Researcher: The surface of interest is a mostly helical face of TerB, a tellurite resistance protein from Sphingomonadales, where a nanobody covers hydrophobic and charged side chains.

Target: MAEPEYERILSQLKLALLSDCACKDVLSDAEKEARDAGLSGADIDAALGERSFDVRTAAILDLGCAIRNDDSAALDSAMRRALALGLTAEELDFFTGFVLEFRGLTRL

Starting nanobody: QLQLVESGGGLVQAGGSMRLSCAASRNIDFLWVGWHRQAPGKQRELVAKILGSVTLYADSVKGRFTISRDNTKNTVYLQMNSLKVEDTAVYYCAAYNGSGSEIYWGQGTQVTVSS

The two are predicted to dock like this:
């Protein structure tokens, strides 16, 4: 997976993870970051709804939201779907590592 | 704080099997938890780690070692089959805390594989 593709996926993941908070400044920064990564307004709107037009990205967002929500059943389901869509264990390690780090920074 | 306690190490003949356990003092369902090992004179290296249903293995142990977890016991297991002399090491349980880039380590358990 190329570096710019990771940036776009991570930007969408941040938006999805923040979609359930009323944190205007943090959300504004994340939206600016997403635009800088080349995401359209439609991509940003979808991510704020915890969705994506790309099925692999959508699975990653579901993974992240399951971890944010402490939802074990959702995590297991999202992991299985991501593997079925061809995401590698190494890619899943990368994205889950990001979510865990992000969760630690934002759950204070 | 999160505490990890390894057990199951010892002496085993080459070709044998051994199972390591790592008991956590708190819920670990949403953490990567795994095993690292350090042989004499070598750097500590990842052996295997697990989160949910996803596992990662070092190439040197693929097909021989299996990591698993029992969420009801906050415990992670390493089943080691077809052991080789080069698997001799101190095996450490590690958990990756979601509050930062911190790694929590157990005390280690010695695995010795004799020919």
């Amino acid at each position: 997976m190329a570096e710019p593709e990771y940036e776009r996926i991570l930007s969408q993941l941040k938006l999805a993870l923040l979609s359930d908070c009323a944190c205007k400044d943090v959300l504004s920064d994340a939206e600016k970051e997403a635009r800088d990564a080349g995401l359209s307004g439609a991509d940003i709107d979808a991510a704020l709804g915890e969705r994506s037009f790309d099925v692999r990205t959508a699975a990653i967002l579901d993974l992240g939201c399951a971890i944010r929500n402490d939802d074990s059943a959702a995590l297991d389901s999202a992991m299985r779907r991501a593997l079925a869509l061809g995401l590698t264990a190494e890619e899943l390690d990368f994205f889950t590592g990001f979510v865990l780090e992000f969760r630690g920074l934002t759950r204070l | 704080q999160l505490q990890l306690v390894e057990s199951g190490g010892g002496l085993v003949q080459a070709g044998g099997s051994m199972r390591l356990s790592c008991a956590a003092s708190r819920n670990i369902d949403f953490l990567w938890v795994g095993w690292h090992r350090q042989a004499p004179g070598k750097q500590r290296e990842l052996v295997a780690k697990i989160l949910g249903s996803v596992t990662l293995y070092a190439d040197s142990v693929k097909g021989r070692f299996t990591i698993s977890r029992d969420n009801t016991k906050n415990t992670v297991y390493l089943q080691m089959n077809s052991l080789k002399v080069e698997d001799t090491a101190v095996y450490y349980c590690a958990a990756y805390n979601g509050s930062g880039s911190e790694i929590y380590w157990g005390q280690g358990t010695q695995v010795t594989v004799s020919s």

Modeller: Numbering runs sequentially along each chain, without an antibody scheme. All structures and binding effects here are computed estimates, not measurements.

Researcher: I can only afford improvements. Does F30L/V54L/N97R qualify? F30 in CDR1 touches target D70, D71, S72 and L75, V54 in CDR2 touches target M79, A89 and L92, and N97 in CDR3 has no steady partner.

Modeller: It qualifies: predicted binding rises, making this the parent for subsequent edits. L30 keeps target D70 and L75, L54 keeps its partners, and R97 grazes target L100. Leucine may fill the hydrophobic patch better than valine, though no edit is isolated.

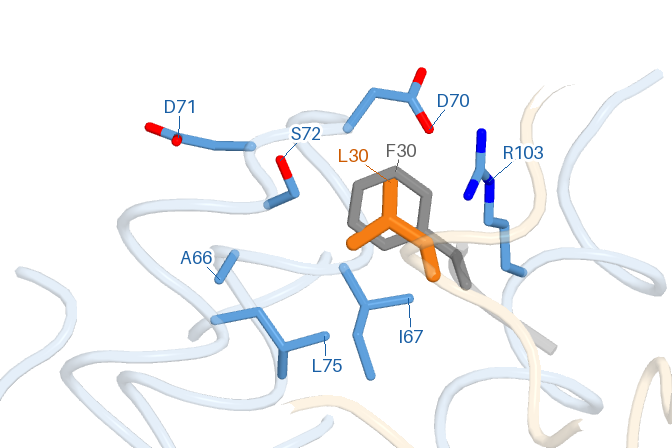
F30L near target D70 and L75, with the old side chain gray, the new orange and target residues blue. These views use one predicted model apiece and draw its polar contacts as dashes; some don't hold up in repeat predictions, and the text doesn't count them.

Researcher: What does D29N/L30I/L51V do to affinity? D29 meets target S72, L30 target D70 and L75, and L51 target L75, M79 and T96.

Modeller: It reduces predicted affinity, so the parent stays. No reliable pose emerges; possibly the beta-branched replacements fit less well than leucine.

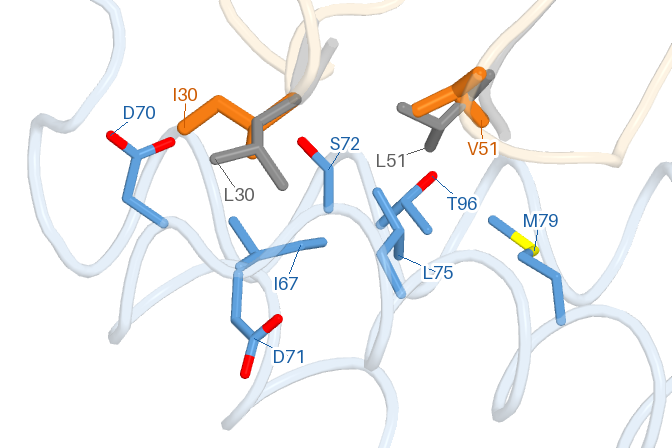
L30I and L51V near target D70, L75, M79 and T96.

Researcher: Does K49S weaken or strengthen the grip? K49 in CDR2 forms a salt bridge with target D93.

Modeller: It greatly weakens the predicted grip, leaving the placement uncertain. Serine is short and neutral, so losing that charge pair is the likely cause.

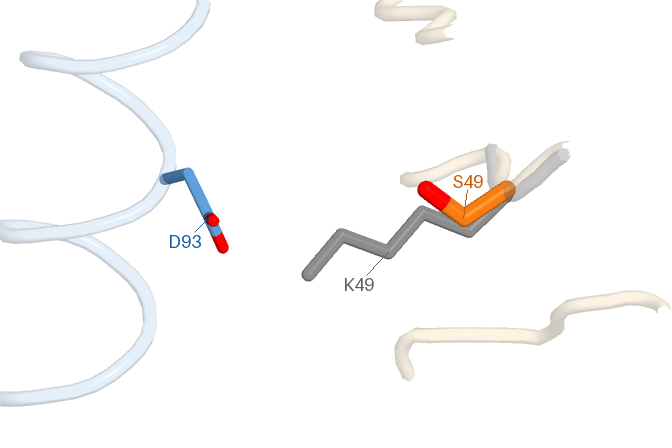
K49S laid onto the parent's pose, beside target D93.

Researcher: Is G52R/S53R/S99H worth funding? G52 grazes target D76, S53 target D76, M79, R80 and L83, and S99 target E101.

Modeller: No, predicted binding falls sharply, without a dependable structure. The arginines might crowd the helix or repel target R80.

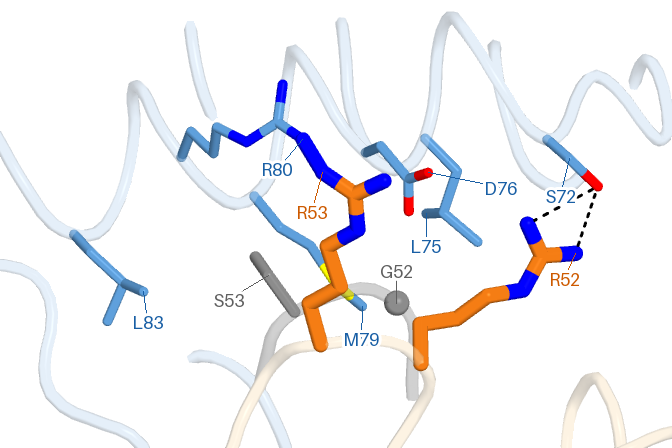
S53R and G52R near target D76, M79 and R80.

Researcher: How does D29K/G52Q/S53P affect affinity? D29 rests against target S72, while G52 and S53 make those same light contacts.

Modeller: Predicted affinity drops steeply, and the pose is unresolved. Replacing glycine with a long side chain beside a rigid proline could distort CDR2.

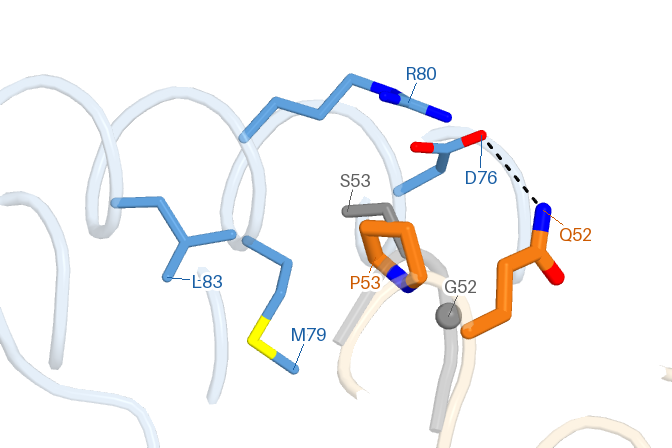
S53P and G52Q near target D76, M79, R80 and L83.

Researcher: Does G52A/L56I/Y96F loosen or tighten the hold? G52 brushes target D76, L56 contacts target A89 and D93, and Y96 brushes target L100.

Modeller: It tightens the modelled hold and becomes the parent. A52 meets target L75 and M79, I56 keeps target D93, and F96 has no steady contact. Alanine's methyl plausibly adds hydrophobic packing, although binder W32 loses its hydrogen bond to target T96 and the edits are untested separately.

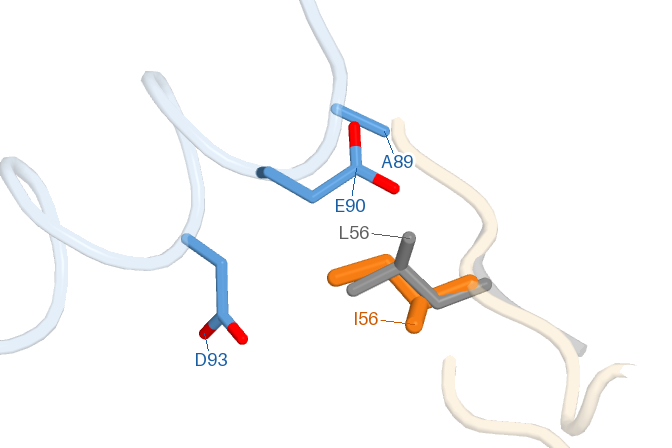
L56I near target A89, E90 and D93.

Researcher: Does L30F/A52G/R97S make my budget? L30 touches target D70 and S72, A52 target L75 and M79, and R97 sits near the like-charged target R103.

Modeller: It doesn't; expected binding goes down. F30 adds target I67, D71 and L75, but G52 only skims target L75, and S97 has no steady partner. Losses at 52 or 97 may outweigh the ring's broader contact.

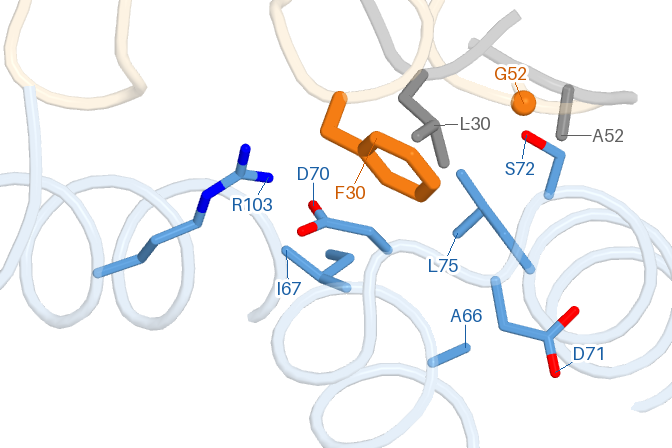
L30F and A52G near target I67, D70, S72 and L75.

Researcher: What happens to affinity with A52S/L54F/R97S? A52 and R97 sit as before, and L54 covers target M79, A89 and L92.

Modeller: Computed affinity falls greatly. F54 adds target L83, S97 grazes target G97 and L100, and binder S53 hydrogen-bonds to target D76. However, binder S52 and L51 both lack the parent's contact with target M79, suggesting that added polarity or bulk disturbs this patch.

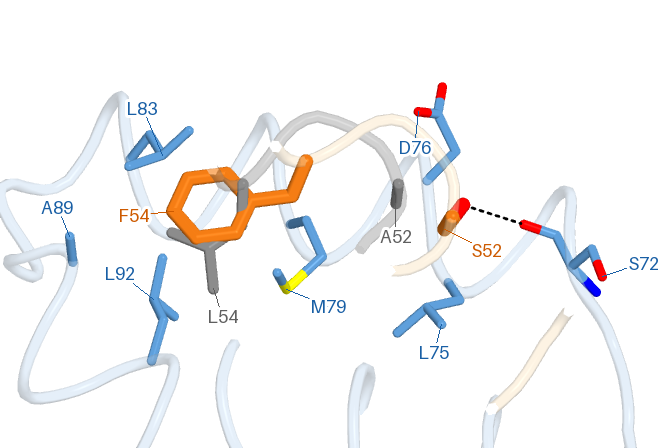
L54F and A52S near target L75, M79, L83 and L92.

Researcher: Does W32R/S53D/I103T weaken or strengthen binding? W32 skims target D93, T96 and L100, S53 skims target D76, M79, R80 and L83, and I103 has no stable contact.

Modeller: It strengthens predicted binding and is carried forward. R32 forms a salt bridge with target D93, hydrogen-bonds to its backbone and lies against target L100, which binder F96 now meets too. D53 stays peripheral and T103 unengaged. Charge complementarity may help, both at 32 and between D53 and target R80.

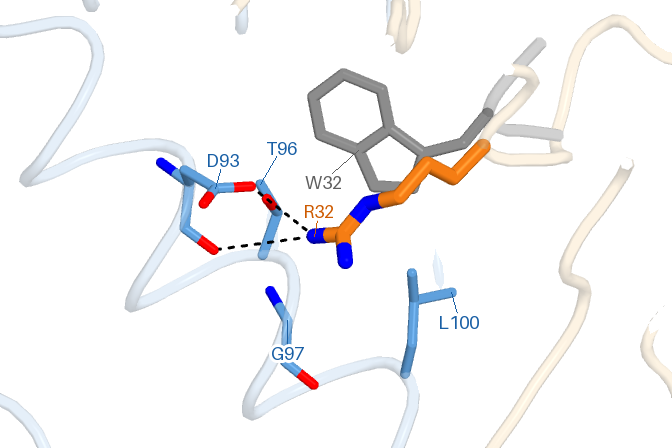
W32R near target D93, T96 and L100.

Researcher: Does T55P qualify for funding? T55 only brushes target A89.

Modeller: No, predicted binding drops greatly, with no trustworthy pose. Proline removes a backbone hydrogen-bond donor and restricts geometry, so it may misplace the neighbouring binder residues L54 and I56.

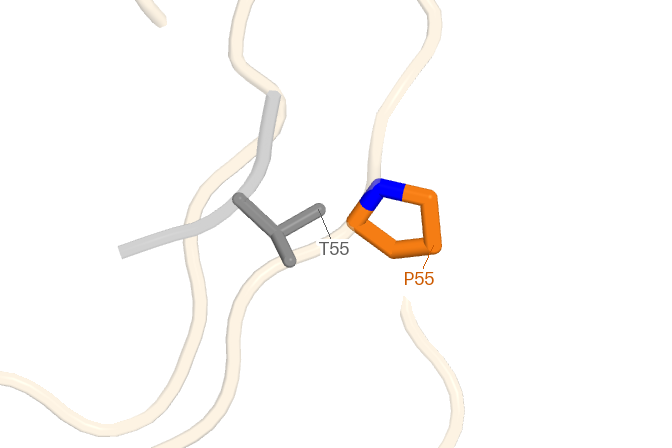
T55P, with no target residue close enough to draw.

Researcher: What does L54D do to affinity? L54 lies against target M79, A89, L92 and D93.

Modeller: It sharply reduces predicted affinity, and the binder cannot be placed reliably. Burying a carboxylate against hydrophobic side chains, next to another aspartate, is probably costly.

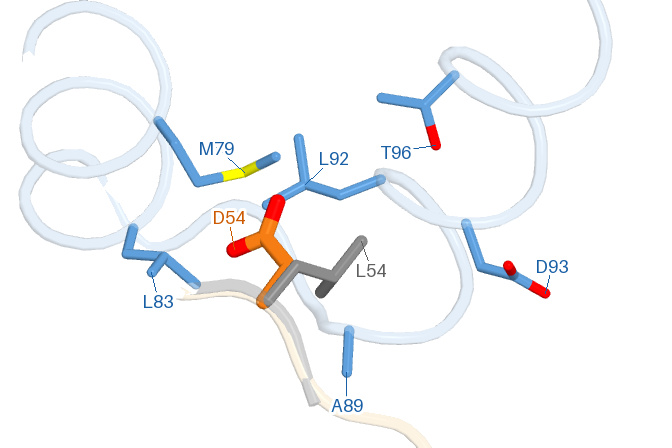
L54D laid onto the parent's pose, near target M79, L92 and D93.

Researcher: Which way does L30F/R32W/A52G move the grip? L30 contacts target D70 and S72, R32 target D93 and L100, and A52 target L75 and M79.

Modeller: The modelled grip is far weaker and the pose uncertain. These reversions remove both arginine's charge and alanine's methyl, either of which could matter.

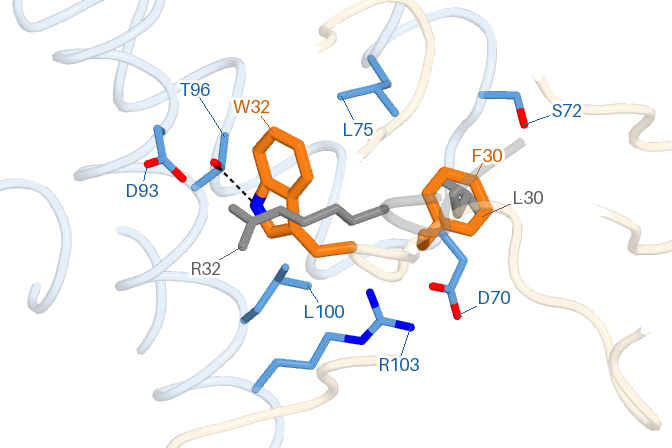
L30F and R32W near target D70, S72, D93 and L100.

Researcher: Should I budget for L51I/L54V/S99M? L51 touches target L75, M79 and T96, L54 the patch around target L92, and S99 target E101.

Modeller: No, expected binding declines. The pose shifts: M99 gains target F94, G97 and F98, but I51 and V54 lose target M79, and binder L30 leaves target D70 and S72. The new CDR3 packing apparently cannot compensate.

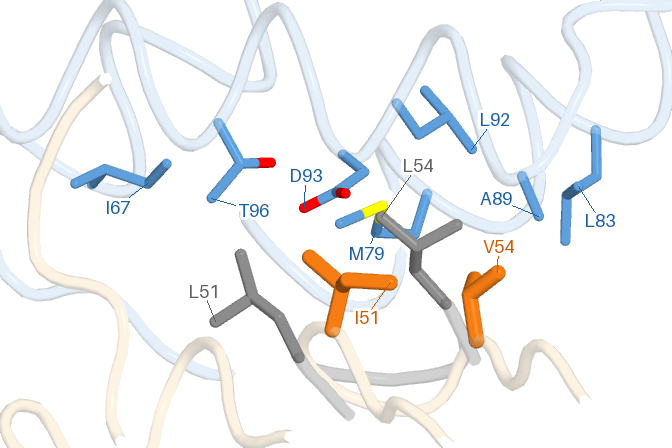
L54V and L51I near target M79, A89, D93 and T96.

Researcher: How does L31Y change affinity? L31 in CDR1 has no steady target contact.

Modeller: It raises predicted affinity and joins the parent. Y31 has no steady contact either, and binder R32 loses its salt bridge to target D93, so these contacts don't explain the gain.

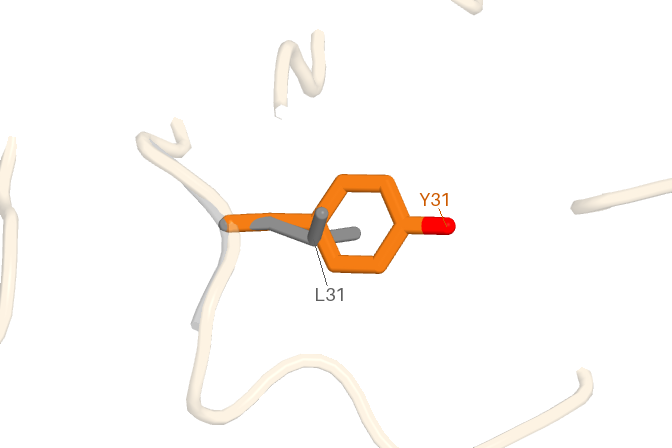
L31Y, with no target residue near enough to show.

Researcher: Does K49H/D53Q/R97D strengthen or weaken the hold? K49 pairs with target D93, and D53 grazes target M79, R80 and L83. R97 now has a salt bridge to target D70 and a backbone hydrogen bond with target R103.

Modeller: It weakens the computed hold greatly, leaving no credible pose. Both salt bridges are probably lost, and D97 may repel target D70.

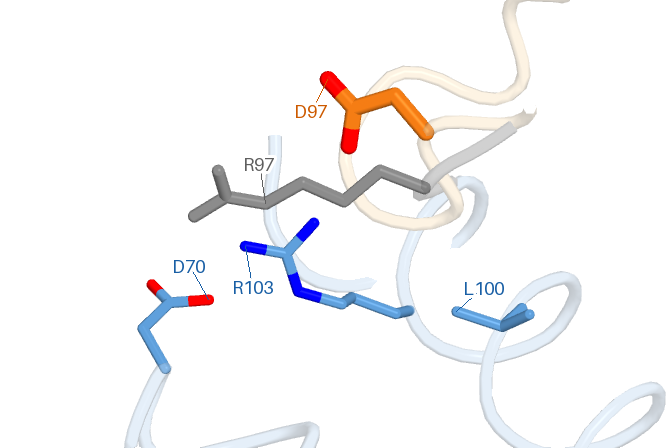
R97D laid onto the parent's pose, near target D70, L100 and R103.

Researcher: Would D53I/F96D/R97L earn its cost? D53 and R97 sit as just described, and F96 rests on target L100.

Modeller: It wouldn't; predicted binding plunges and the placement is unreliable. Putting charge at a hydrophobic contact while removing a charge pair plausibly mismatches both sites.

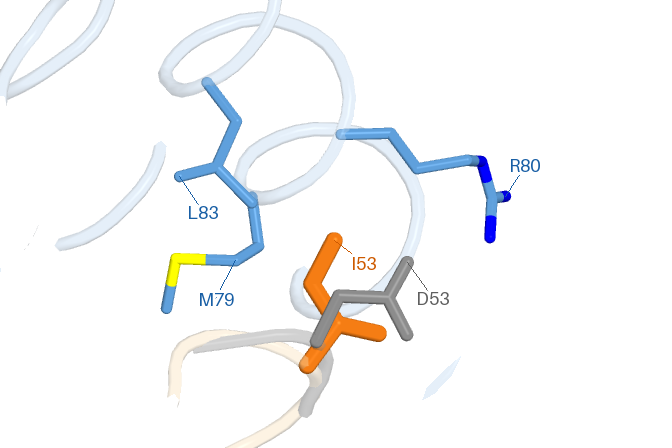
D53I near target M79, R80 and L83.

Researcher: What does Y31L/F96Y/G98W do to affinity? Y31 has no steady partner, F96 touches target L100, and G98 shares a backbone-to-backbone hydrogen bond with target G104.

Modeller: It lowers predicted affinity greatly. L31 and Y96 make no steady contact, while W98 leans on target R103 and G104 without that bond. Binder R97 loses its partners too, so tryptophan may displace CDR3, though undoing L31Y could also contribute.

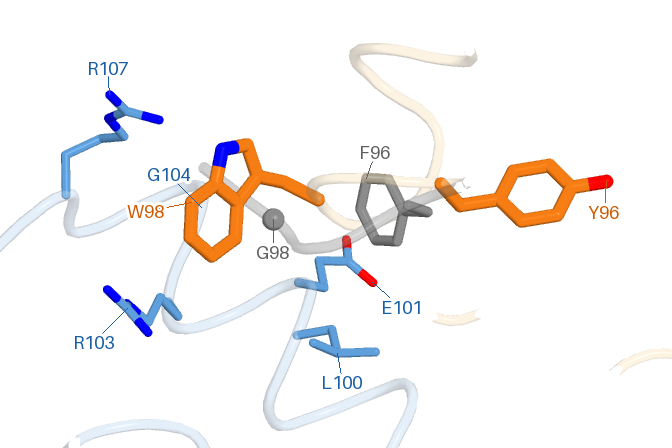
G98W and F96Y near target L100, R103 and G104.

Researcher: Does D29R/L30F/R32W tighten or loosen the grip? D29 skims target S72 and L75, L30 meets target D70 and S72, and R32 meets target L100.

Modeller: The predicted grip loosens greatly. R29 hydrogen-bonds to target S72, F30 adds target D71 and L75, and W32 hydrogen-bonds to target T96. Binder L54 loses target D93 and binder I56 loses target A89, but that hardly explains so large a drop.

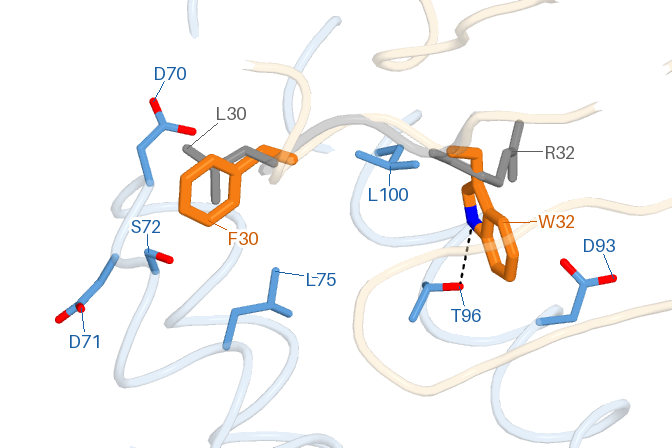
L30F and R32W near target D70, S72, D93 and T96.

Researcher: Which design comes out best overall?

Modeller: The one carrying F30L/L31Y/W32R/G52A/S53D/V54L/L56I/Y96F/N97R/I103T, predicted to bind far better than the start, with a confidently modelled interface.

Final nanobody: QLQLVESGGGLVQAGGSMRLSCAASRNIDLYRVGWHRQAPGKQRELVAKILADLTIYADSVKGRFTISRDNTKNTVYLQMNSLKVEDTAVYYCAAFRGSGSETYWGQGTQVTVSS

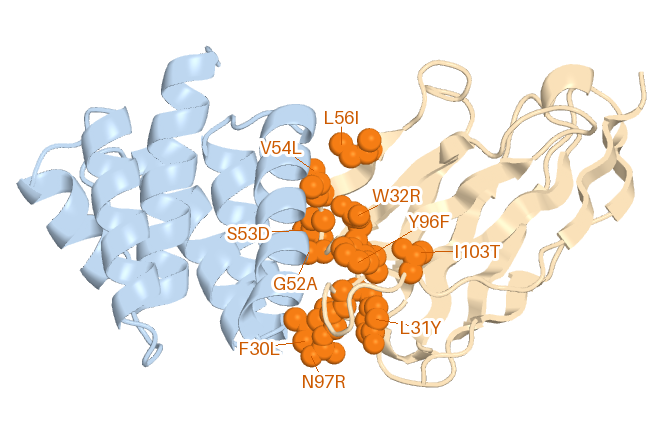
The final complex, with the target pale blue, the binder pale orange and changed side chains as orange spheres.

Researcher: What does this target want from a binder?

Modeller: The predictions favor a hydrophobic CDR2, with L51, A52 and L54 around target M79, I56 against target A89, and a positive K49 paired with target D93. Single edits support positions 49 and 54 most directly. They also favor Y31, for unclear reasons.

Combined edits point to L30 beside target D70 and S72, R32 and F96 on target L100, R97 pairing with target D70, and a small G98 bonding to target G104. The predictions argue against aspartate at binder position 54, proline at 55 and, less certainly, bulk at 52 or 98. Avoid choosing aromatic rings merely for extra contacts, since variants with broader packing repeatedly have weaker predicted binding.